# Design review: a two-helix minibinder against a Band 7 domain-containing protein

The target is a Band 7 domain-containing protein from Protostomia, and the chain used here may be only one domain of it. Band 7 domains are best known from membrane-associated proteins such as stomatin and the prohibitins.

Target sequence: MTLQVESPCVYTSQGVPISVTGIAQVKIQGQNEDMLLTACEQFLGKQESEIQHIALVTLEGHQRAIMGSMTVEEIYKDRKKFSKQVFEVASSDLVNMGITVVSYTLKDIRDEE

The site centers on a target helix whose exposed face carries Glu33, Leu36, Leu37, Cys40, Glu41 and Phe43. A loop, Leu44 to Gln47, leads from there to a further helical stretch with Glu48 and Ile51. Met1, Val26 and Lys27 on strands, together with the loop residues Ile28, Gly30, Gln31 and Ile99, complete the surface. It is mostly greasy, with acidic residues at its margins and a lysine at either end.

The starting binder has 68 residues and meets this site with two helices.

Starting binder sequence: NNFEFFMRILRRFERYLERYRAAGLALPDPREMFADLSDAEFDEAKLILRVLYRREIRAELARRRRQQ

In silico complex, binder last:
């Protein structure tokens, strides 16, 4: 499943507003019994759209938090560092829902004037 | 789509559980529940179904303890 992670008009550590679009790929680990149990517990009684929404808002929250902890220069000049931090924090959080983050890529950075 | 397959297994399991518990019946064999799946598709579903059955057994035992 591919998720477009939007964070419009977020203030960096310097108080500069920027917008970021990330692309995350997520999956359920069909070969891991413990993760399958977690996914079953979280997904039962929910629609697929609800699960997608929960994963998306989790990713959005982590993306925003990391934008706020970095300078504009760090985000523009070292996109790998930004992407790695989002990936690591989102992976550790989504595992509690039985969801594996396959990849996270910084698609676009927009200056909000 | 790995989410679509997973959700399909979950939804069918939930429907069978709801019907069979309302009727006071034990769940049928998983292969019968998913007779429409190929052998390869059923092999993919096996671990999901094992987890679902284990979870249901645990929930049933917990319910019986609360009634004692």
């Amino acid at each position: 499943m591919t998720l477009q992670v939007e964070s419009p008009c977020v203030y960096t550590s310097q108080g500069v507003p920027i917008s970021v679009t990330g692309i995350a790929q997520v999956k359920i680990q069909g070969q891991n019994e413990d993760m399958l149990l977690t996914a079953c517990e979280q997904f039962l009684g929910k629609q697929e759209s609800e699960i997608q929404h929960i994963a998306l808002v989790t990713l959005e929250g982590h993306q925003r938090a990391i934008m706020g902890s970095m300078t504009v220069e760090e985000i523009y000049k070292d996109r790998k560092k930004f992407s790695k931090q989002v990936f690591e924090v989102a992976s550790s959080d989504l595992v509690n829902m039985g969801i594996t983050v396959v990849s996270y890529t910084l698609k676009d950075i927009r200056d909000e004037e | 789509n790995n989410f679509e397959f997973f959700m399909r297994i979950l939804r069918r399991f939930e429907r069978y559980l709801e019907r069979y518990r309302a009727a006071g019946l034990a769940l049928p064999d998983p292969r019968e529940m998913f007779a429409d799946l190929s052998d390869a598709e059923f092999d993919e579903a096996k671990l999901i179904l094992r987890v679902l059955y284990r979870r249901e057994i645990r929930a049933e035992l917990a319910r019986r303890r609360r009634q004692q």

In the starting model, the binder's first helix set Phe3, Phe6, Met7 and Leu10 against the nonpolar surface around Ile28, Cys40 and Phe43, while the Asn2 side chain hydrogen-bonded to the backbone of Ile28. The second helix laid Leu47, Ile48, Val51 and Leu52 along the target helix, with Arg50 and Arg54 both paired to Glu33. Structures and outcomes alike are computed, not measured: whether a mutation helped or hurt binding was judged from how a structure prediction model rated the interface. Each step below was compared with the parent, meaning the best design up to that point.

**Step 1.** Glu14 to Lys, on the binder's first helix, was predicted to be tolerated, with no real change, and the parent stayed as it was. Glu14 had lain against the target's Leu44, and its side chain had hydrogen-bonded to the backbone of Gly45. Lys14 kept only a light brush with Gly45. The likely reading is that this polar contact at the edge of the site contributed little to the prediction.

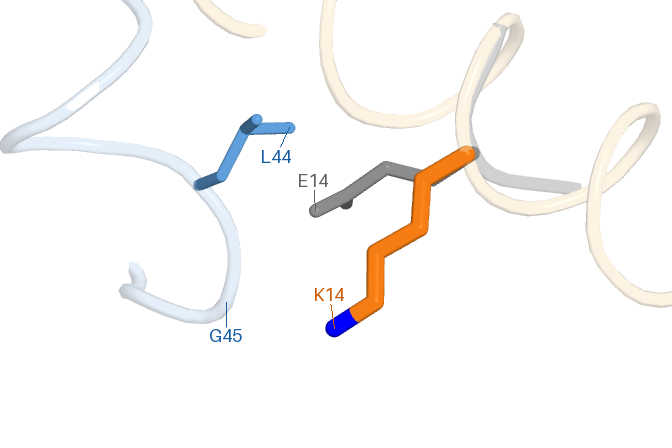
Glu14 to Lys, with the old side chain in gray, the new one in orange and the target's Leu44 and Gly45 in blue. These views use one predicted model apiece and draw its polar contacts as dashes; some don't hold up in repeat predictions, and the text doesn't count them.

**Step 2.** Arg54 to Ala, on the second helix, left predicted affinity level, so the parent was kept. Arg54 had formed a salt bridge with the target's Glu33, and Ala54 had no lasting contact with the target at all. Arg50 also paired with Glu33 in the parent, which may be why the loss of one arginine cost so little.

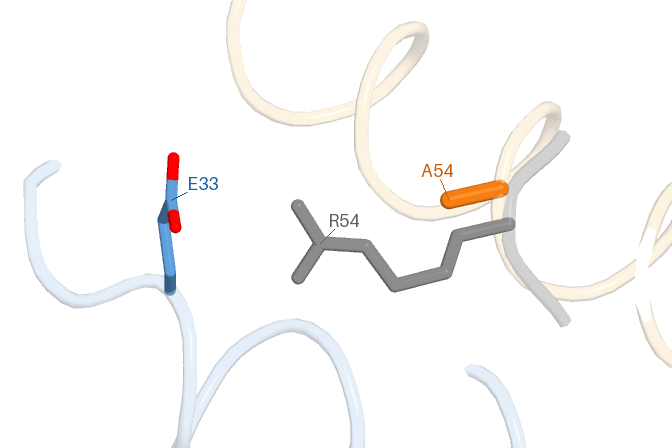
Arg54 to Ala, shown beside the target's Glu33.

**Step 3.** Arg58 to His, further along the second helix, made no real difference to computed binding, and the parent was unchanged. Arg58 had only grazed the target's Leu37, and His58 made no lasting contact. With so little interaction there to begin with, a neutral result is unsurprising.

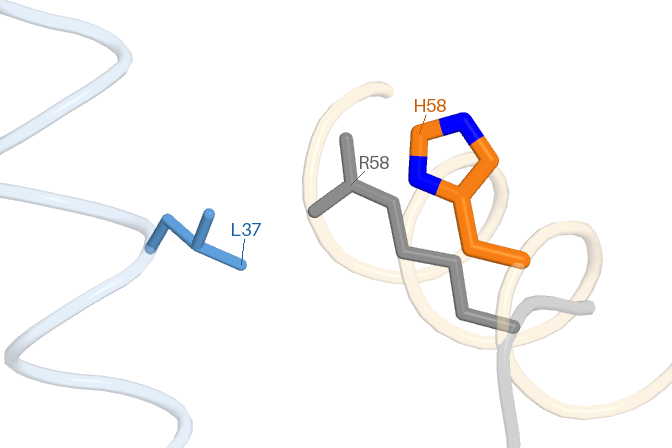
Arg58 to His, shown beside the target's Leu37.

**Step 4.** Phe6 to Leu, Ile48 to Ala and Val51 to Thr, made together, gave a far poorer predicted binder, and the parent was retained. Phe6 had filled the space among the target's Ile28, Leu36, Ala39, Cys40 and Phe43. Ile48 had rested on Leu36, and Val51 on Glu33, Leu36 and Leu37. The model offered no trustworthy placement for the triple mutant, so its new contacts cannot be read. Together the mutations removed nonpolar bulk from a greasy surface, a plausible cause, but the step cannot say which of them mattered.

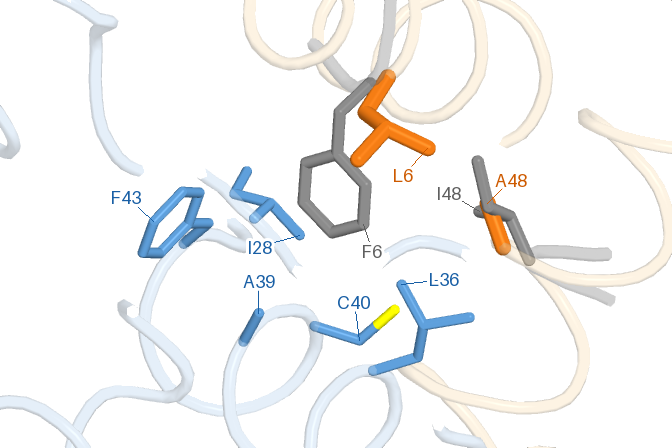
Phe6 to Leu and Ile48 to Ala, with the variant laid onto the parent's pose, near the target's Ile28, Leu36, Ala39, Cys40 and Phe43.

**Step 5.** Glu14 to Leu was predicted to be tolerated, again without a meaningful shift, and the parent stood. Leu14 kept the contact with the target's Leu44 but gave up the hydrogen bond to the backbone of Gly45. Elsewhere, the binder's Leu10 lost its own contact with Leu44. A nonpolar side chain suits Leu44, but here it may simply have taken over a contact that Leu10 already supplied.

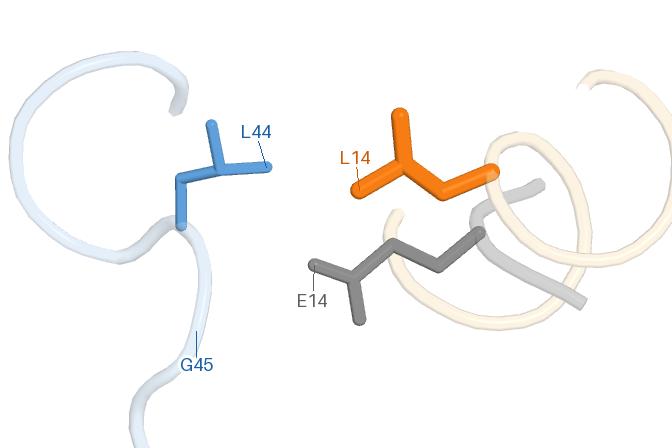
Glu14 to Leu, shown beside the target's Leu44 and Gly45.

**Step 6.** Asn2 to Asp, Leu10 to Phe and Leu47 to Ala, combined in one variant, sent computed binding sharply down, and the parent was kept. Asn2 had touched the target's Ile28 and hydrogen-bonded to its backbone. Leu10 had sat against Cys40, Phe43 and Leu44, and Leu47 against Gln31, Glu33 and Leu36. The model could not place the variant reliably. The three mutations altered charge, size and nonpolar cover at once, so the damage cannot be assigned to any one of them.

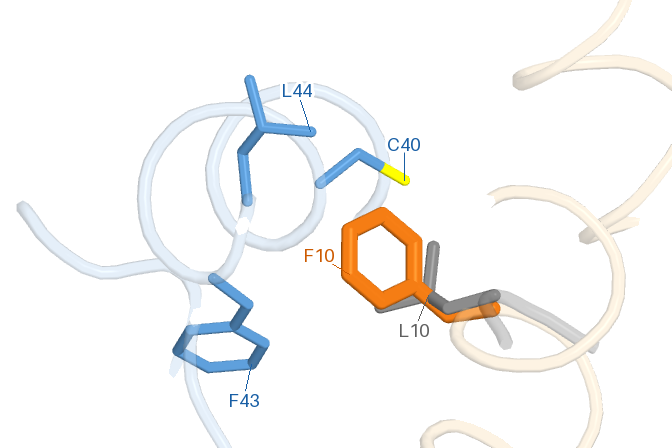
Leu10 to Phe, shown beside the target's Cys40, Phe43 and Leu44.

**Step 7.** Arg55 to Ile, on the second helix, was predicted to be advantageous, and the mutant became the new parent. Arg55 had lain along the target's Leu37 and Leu44. Ile55 kept both contacts and added Cys40 and Glu41. An uncharged, nonpolar side chain probably suits this largely greasy patch better than arginine does.

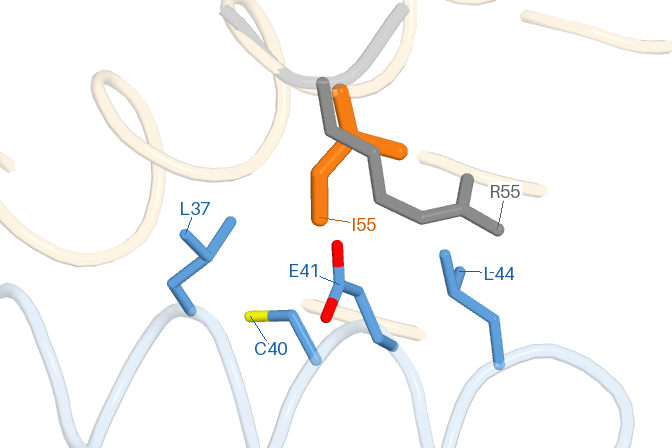
Arg55 to Ile, shown beside the target's Leu37, Cys40, Glu41 and Leu44.

**Step 8.** Ile55 to Tyr, at the same position, made a poorer predicted binder, so Ile55 remained in the parent. Tyr55 still met the target's Glu41 and Leu44 but lost Leu37 and Cys40. The larger, partly polar ring seems to have covered the nonpolar patch less well than the compact isoleucine.

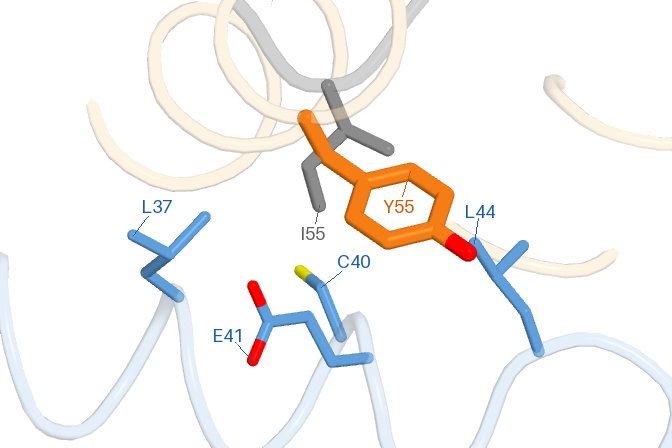
Ile55 to Tyr, shown beside the target's Leu37, Cys40, Glu41 and Leu44.

**Step 9.** Glu4 to Pro, near the start of the first helix, raised predicted affinity, and the change was carried forward into the parent. Both Glu4 and Pro4 touched the target's Glu48 only lightly. Around them, the binder's Asn1 gained a contact with Met1, while Phe3 lost one with Ile99. Removing a negative charge from beside the acidic Glu48 is a reasonable explanation, though the contacts themselves changed little.

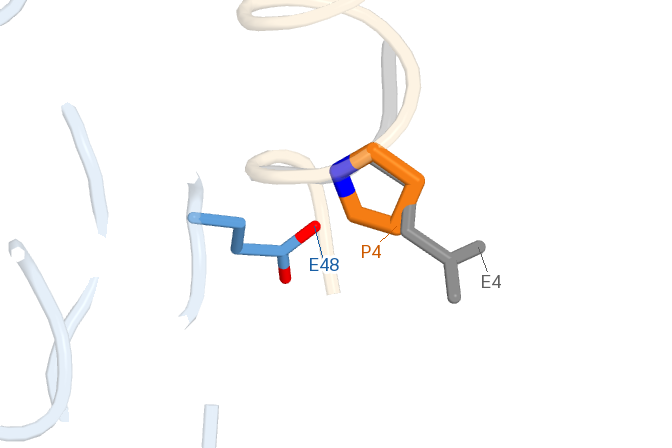
Glu4 to Pro, shown beside the target's Glu48.

**Step 10.** Met7 to Phe, Glu14 to Thr and Leu52 to Asp, introduced together, were predicted to be severely damaging, and the parent did not change. Met7 had leaned on the target's Glu48, Glu14 had kept its contacts with Leu44 and Gly45, and Leu52 had covered Cys40 and Leu44. No dependable pose emerged for the variant. A charged Asp52 facing nonpolar neighbors is one likely contributor, but nothing here isolates it from the other two.

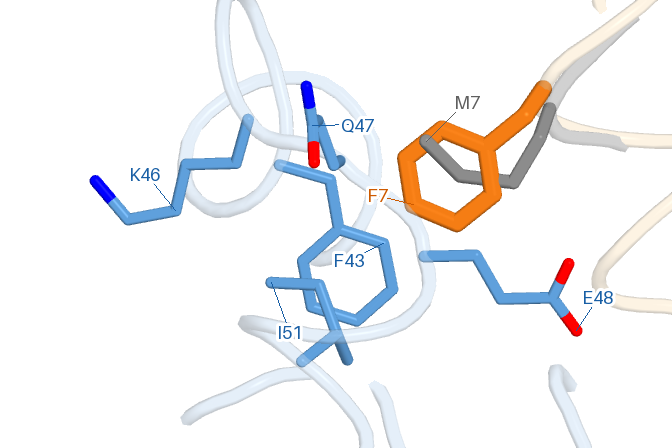
Met7 to Phe, shown beside the target's Phe43, Lys46, Gln47, Glu48 and Ile51.

**Step 11.** Phe6 to Met left computed binding essentially where it was, and Phe6 stayed in the parent. Met6 reached the same target residues as the phenylalanine: Ile28, Leu36, Ala39, Cys40 and Phe43. The neighboring Met7 also picked up Phe43 and Gln47. It appears that a long nonpolar side chain can serve here without being aromatic.

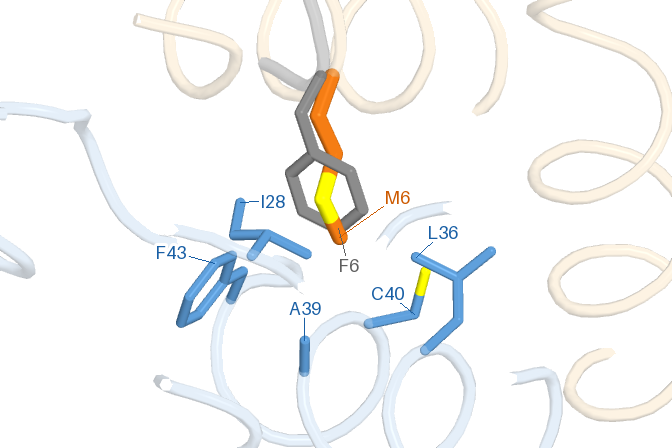
Phe6 to Met, shown beside the target's Ile28, Leu36, Ala39, Cys40 and Phe43.

**Step 12.** Phe6 to Leu, Arg11 to Asn and Arg54 to Tyr, made as a set, gave a better predicted binder, and all three entered the parent. Leu6 held on to the target's Ile28 and Phe43 but gave up Leu36, Ala39 and Cys40. Asn11 made only light contact with Lys46 and Gln47, where Arg11 had lightly touched Gln47. Tyr54 exchanged the salt bridge with Glu33 for a contact with Leu37. Nearby, Phe3 gained Glu48 and Ile99 and Met7 gained Phe43, while Leu52 lost Leu44. The contacts do not show which mutation brought the gain.

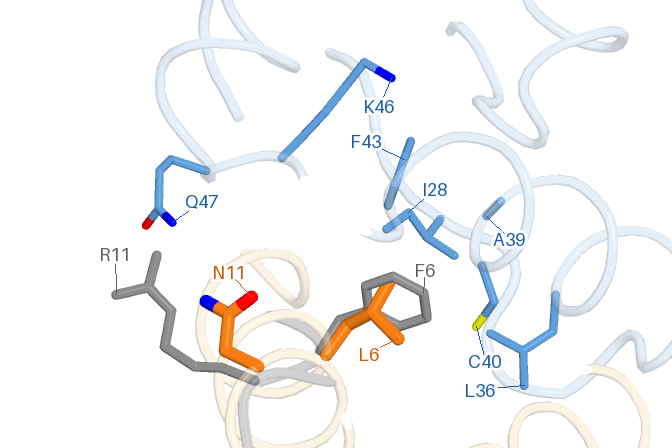
Phe6 to Leu and Arg11 to Asn, near the target's Ile28, Leu36, Ala39, Cys40, Phe43, Lys46 and Gln47.

**Step 13.** Tyr54 to Phe was predicted to be neutral, and Tyr54 was kept. Both rings rested on the target's Leu37, and they differ only by the tyrosine's hydroxyl. That group therefore seems to matter little to the prediction.

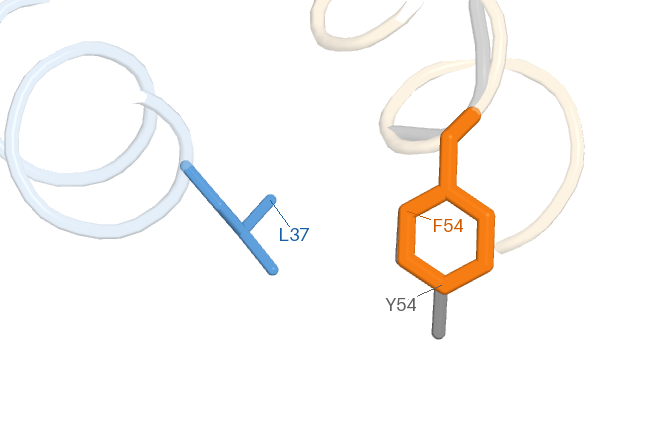
Tyr54 to Phe, shown beside the target's Leu37.

**Step 14.** Pro4 to Asn, Arg50 to Tyr and Ile55 to Val, tried as one variant, drove predicted affinity far lower, and the parent held. Pro4 had sat against the target's Glu48, Arg50 had formed a salt bridge with Glu33, and Ile55 had covered Leu37, Cys40, Glu41 and Leu44. The variant's pose was too uncertain to interpret. The contacts do not reveal whether one change or the combination was responsible.

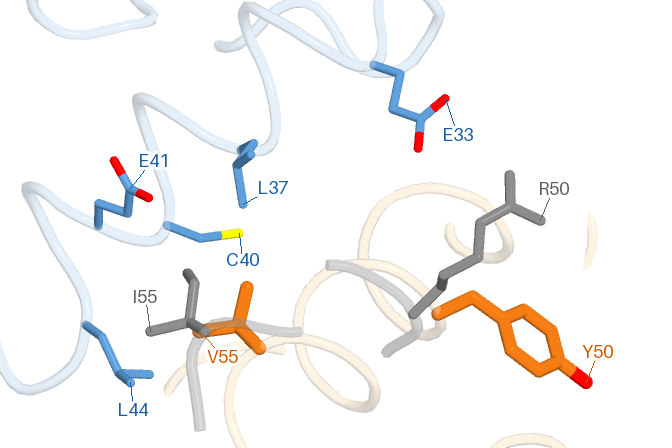
Ile55 to Val and Arg50 to Tyr, near the target's Glu33, Leu37, Cys40, Glu41 and Leu44.

**Step 15.** Phe3 to Met, Leu10 to Pro and Leu52 to Lys, all at once, produced a much poorer predicted binder, and the parent was left alone. Phe3 had the broadest reach of the three, touching the target's Met1, Val26, Lys27, Ile28, Phe43, Glu48, Ile51 and Ile99. Leu10 had met Cys40, Phe43 and Leu44, and Leu52 had met Cys40. Again the model settled on no reliable placement. Proline within a helix usually disturbs it, so Pro10 is a suspect, though not an isolated one.

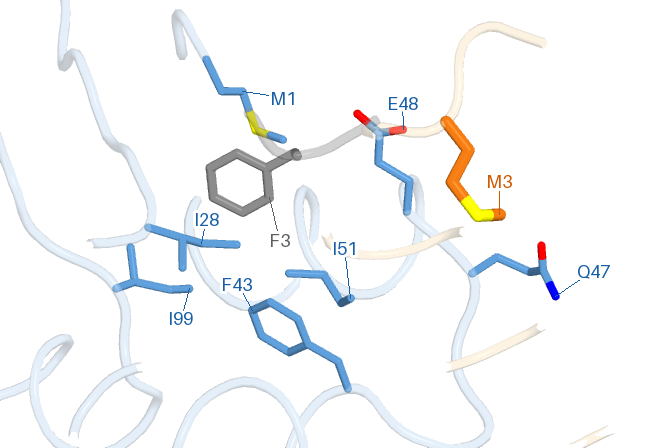
Phe3 to Met, with the variant laid onto the parent's pose, near the target's Met1, Ile28, Phe43, Gln47, Glu48, Ile51 and Ile99.

**Step 16.** Arg50 to His was predicted to be tolerated, with predicted affinity about equal, and Arg50 stayed. The arginine's salt bridge with the target's Glu33 gave way to a hydrogen bond from His50 to the same residue. Keeping a polar partner for Glu33 may have been enough.

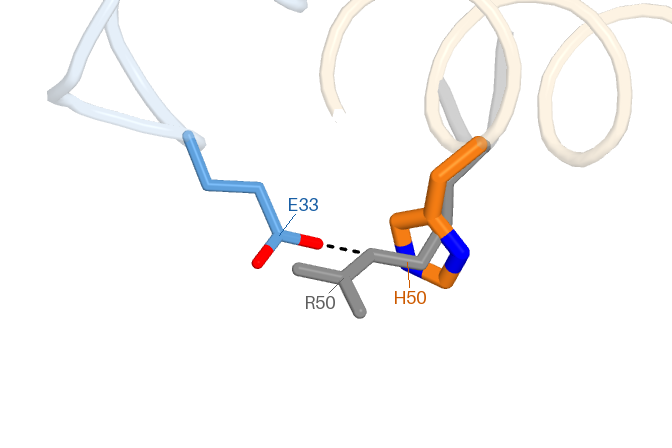
Arg50 to His, shown beside the target's Glu33.

**Step 17.** Leu6 to Ala was predicted to be highly damaging, and Leu6 was retained. Leu6 had contacted the target's Ile28 and Phe43, whereas the alanine variant had no pose worth trusting. Alanine is nonpolar but small, so the lost bulk probably left this part of the surface poorly covered.

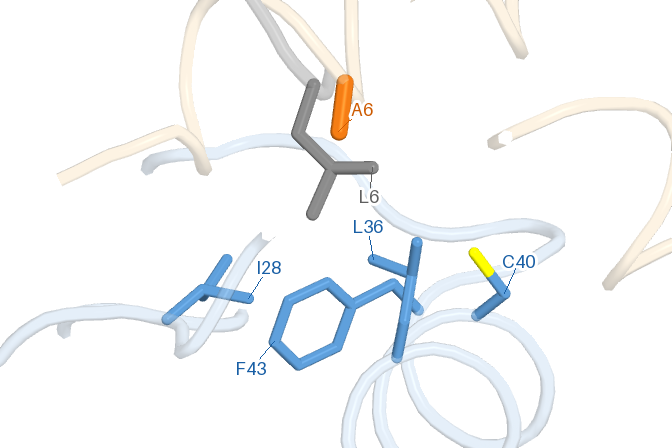
Leu6 to Ala, with the variant laid onto the parent's pose, near the target's Ile28, Leu36, Cys40 and Phe43.

**Step 18.** Ile48 to Leu caused a large drop in computed binding, and Ile48 was kept. The isoleucine had rested on the target's Leu36, and the model found no convincing placement for the leucine version. The two side chains match closely in size and polarity, so the contacts do not explain so large an effect.

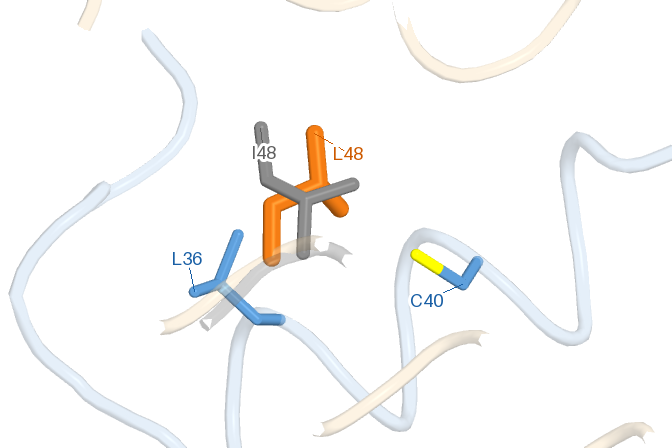
Ile48 to Leu, shown beside the target's Leu36 and Cys40.

The best design overall was the parent that came out of step 12. It differs from the starting binder by Glu4 to Pro, Phe6 to Leu, Arg11 to Asn, Arg54 to Tyr and Arg55 to Ile, and it is a far better predicted binder than the start, with an interface the model places confidently.

Final binder sequence: NNFPFLMRILNRFERYLERYRAAGLALPDPREMFADLSDAEFDEAKLILRVLYYIEIRAELARRRRQQ

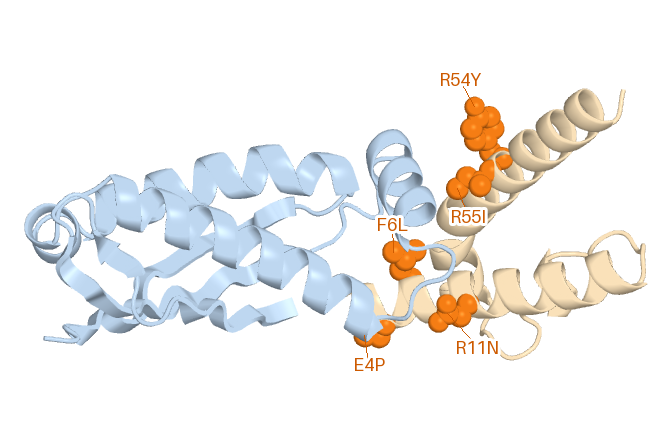
The whole final complex, with the target in pale blue, the binder in pale orange and the side chains that differ from the start as orange spheres.

**What this target wants from a binder**

The predictions favor two helices that press nonpolar side chains onto the surface running from Ile28 through Leu36, Leu37 and Cys40 to Phe43 and Leu44. On the first helix, position 6 needs nonpolar bulk: Phe and Met scored alike, Leu came in with a favorable set, and Ala alone was highly damaging. Phe3, Met7 and Leu10 also belong to this core, but they were changed only within failed combinations, so their individual weight is unknown.

On the second helix, position 55 favors a compact nonpolar residue. Ile was predicted to beat both Arg and Tyr, while Val was seen only in a failed set. Ile48 is best left alone, since even Leu was predicted to be costly. Leu47, Val51 and Leu52 cover the same target helix, and keeping them nonpolar is the cautious choice, though none was tested singly.

Polar side chains belong at the rim. Position 50 should offer Glu33 a polar partner, and Arg or His served about equally. Position 54 is forgiving: Ala matched Arg, Phe matched Tyr, and Tyr arrived as part of an improved set. Position 14 accepted Lys or Leu in place of Glu. Asn2 bonds to the backbone of Ile28 in the final model, and its replacement was never isolated. Arg58 could become His in the starting design at no predicted cost, but in the final model it pairs with Glu41, and that pairing has not been tested.

The main things to avoid are a small residue at position 6, a bulky, partly polar ring at position 55 and, more tentatively, an acidic residue at position 4 beside Glu48. Charges at position 52 and proline at position 10 also look risky, though each appeared only alongside other mutations.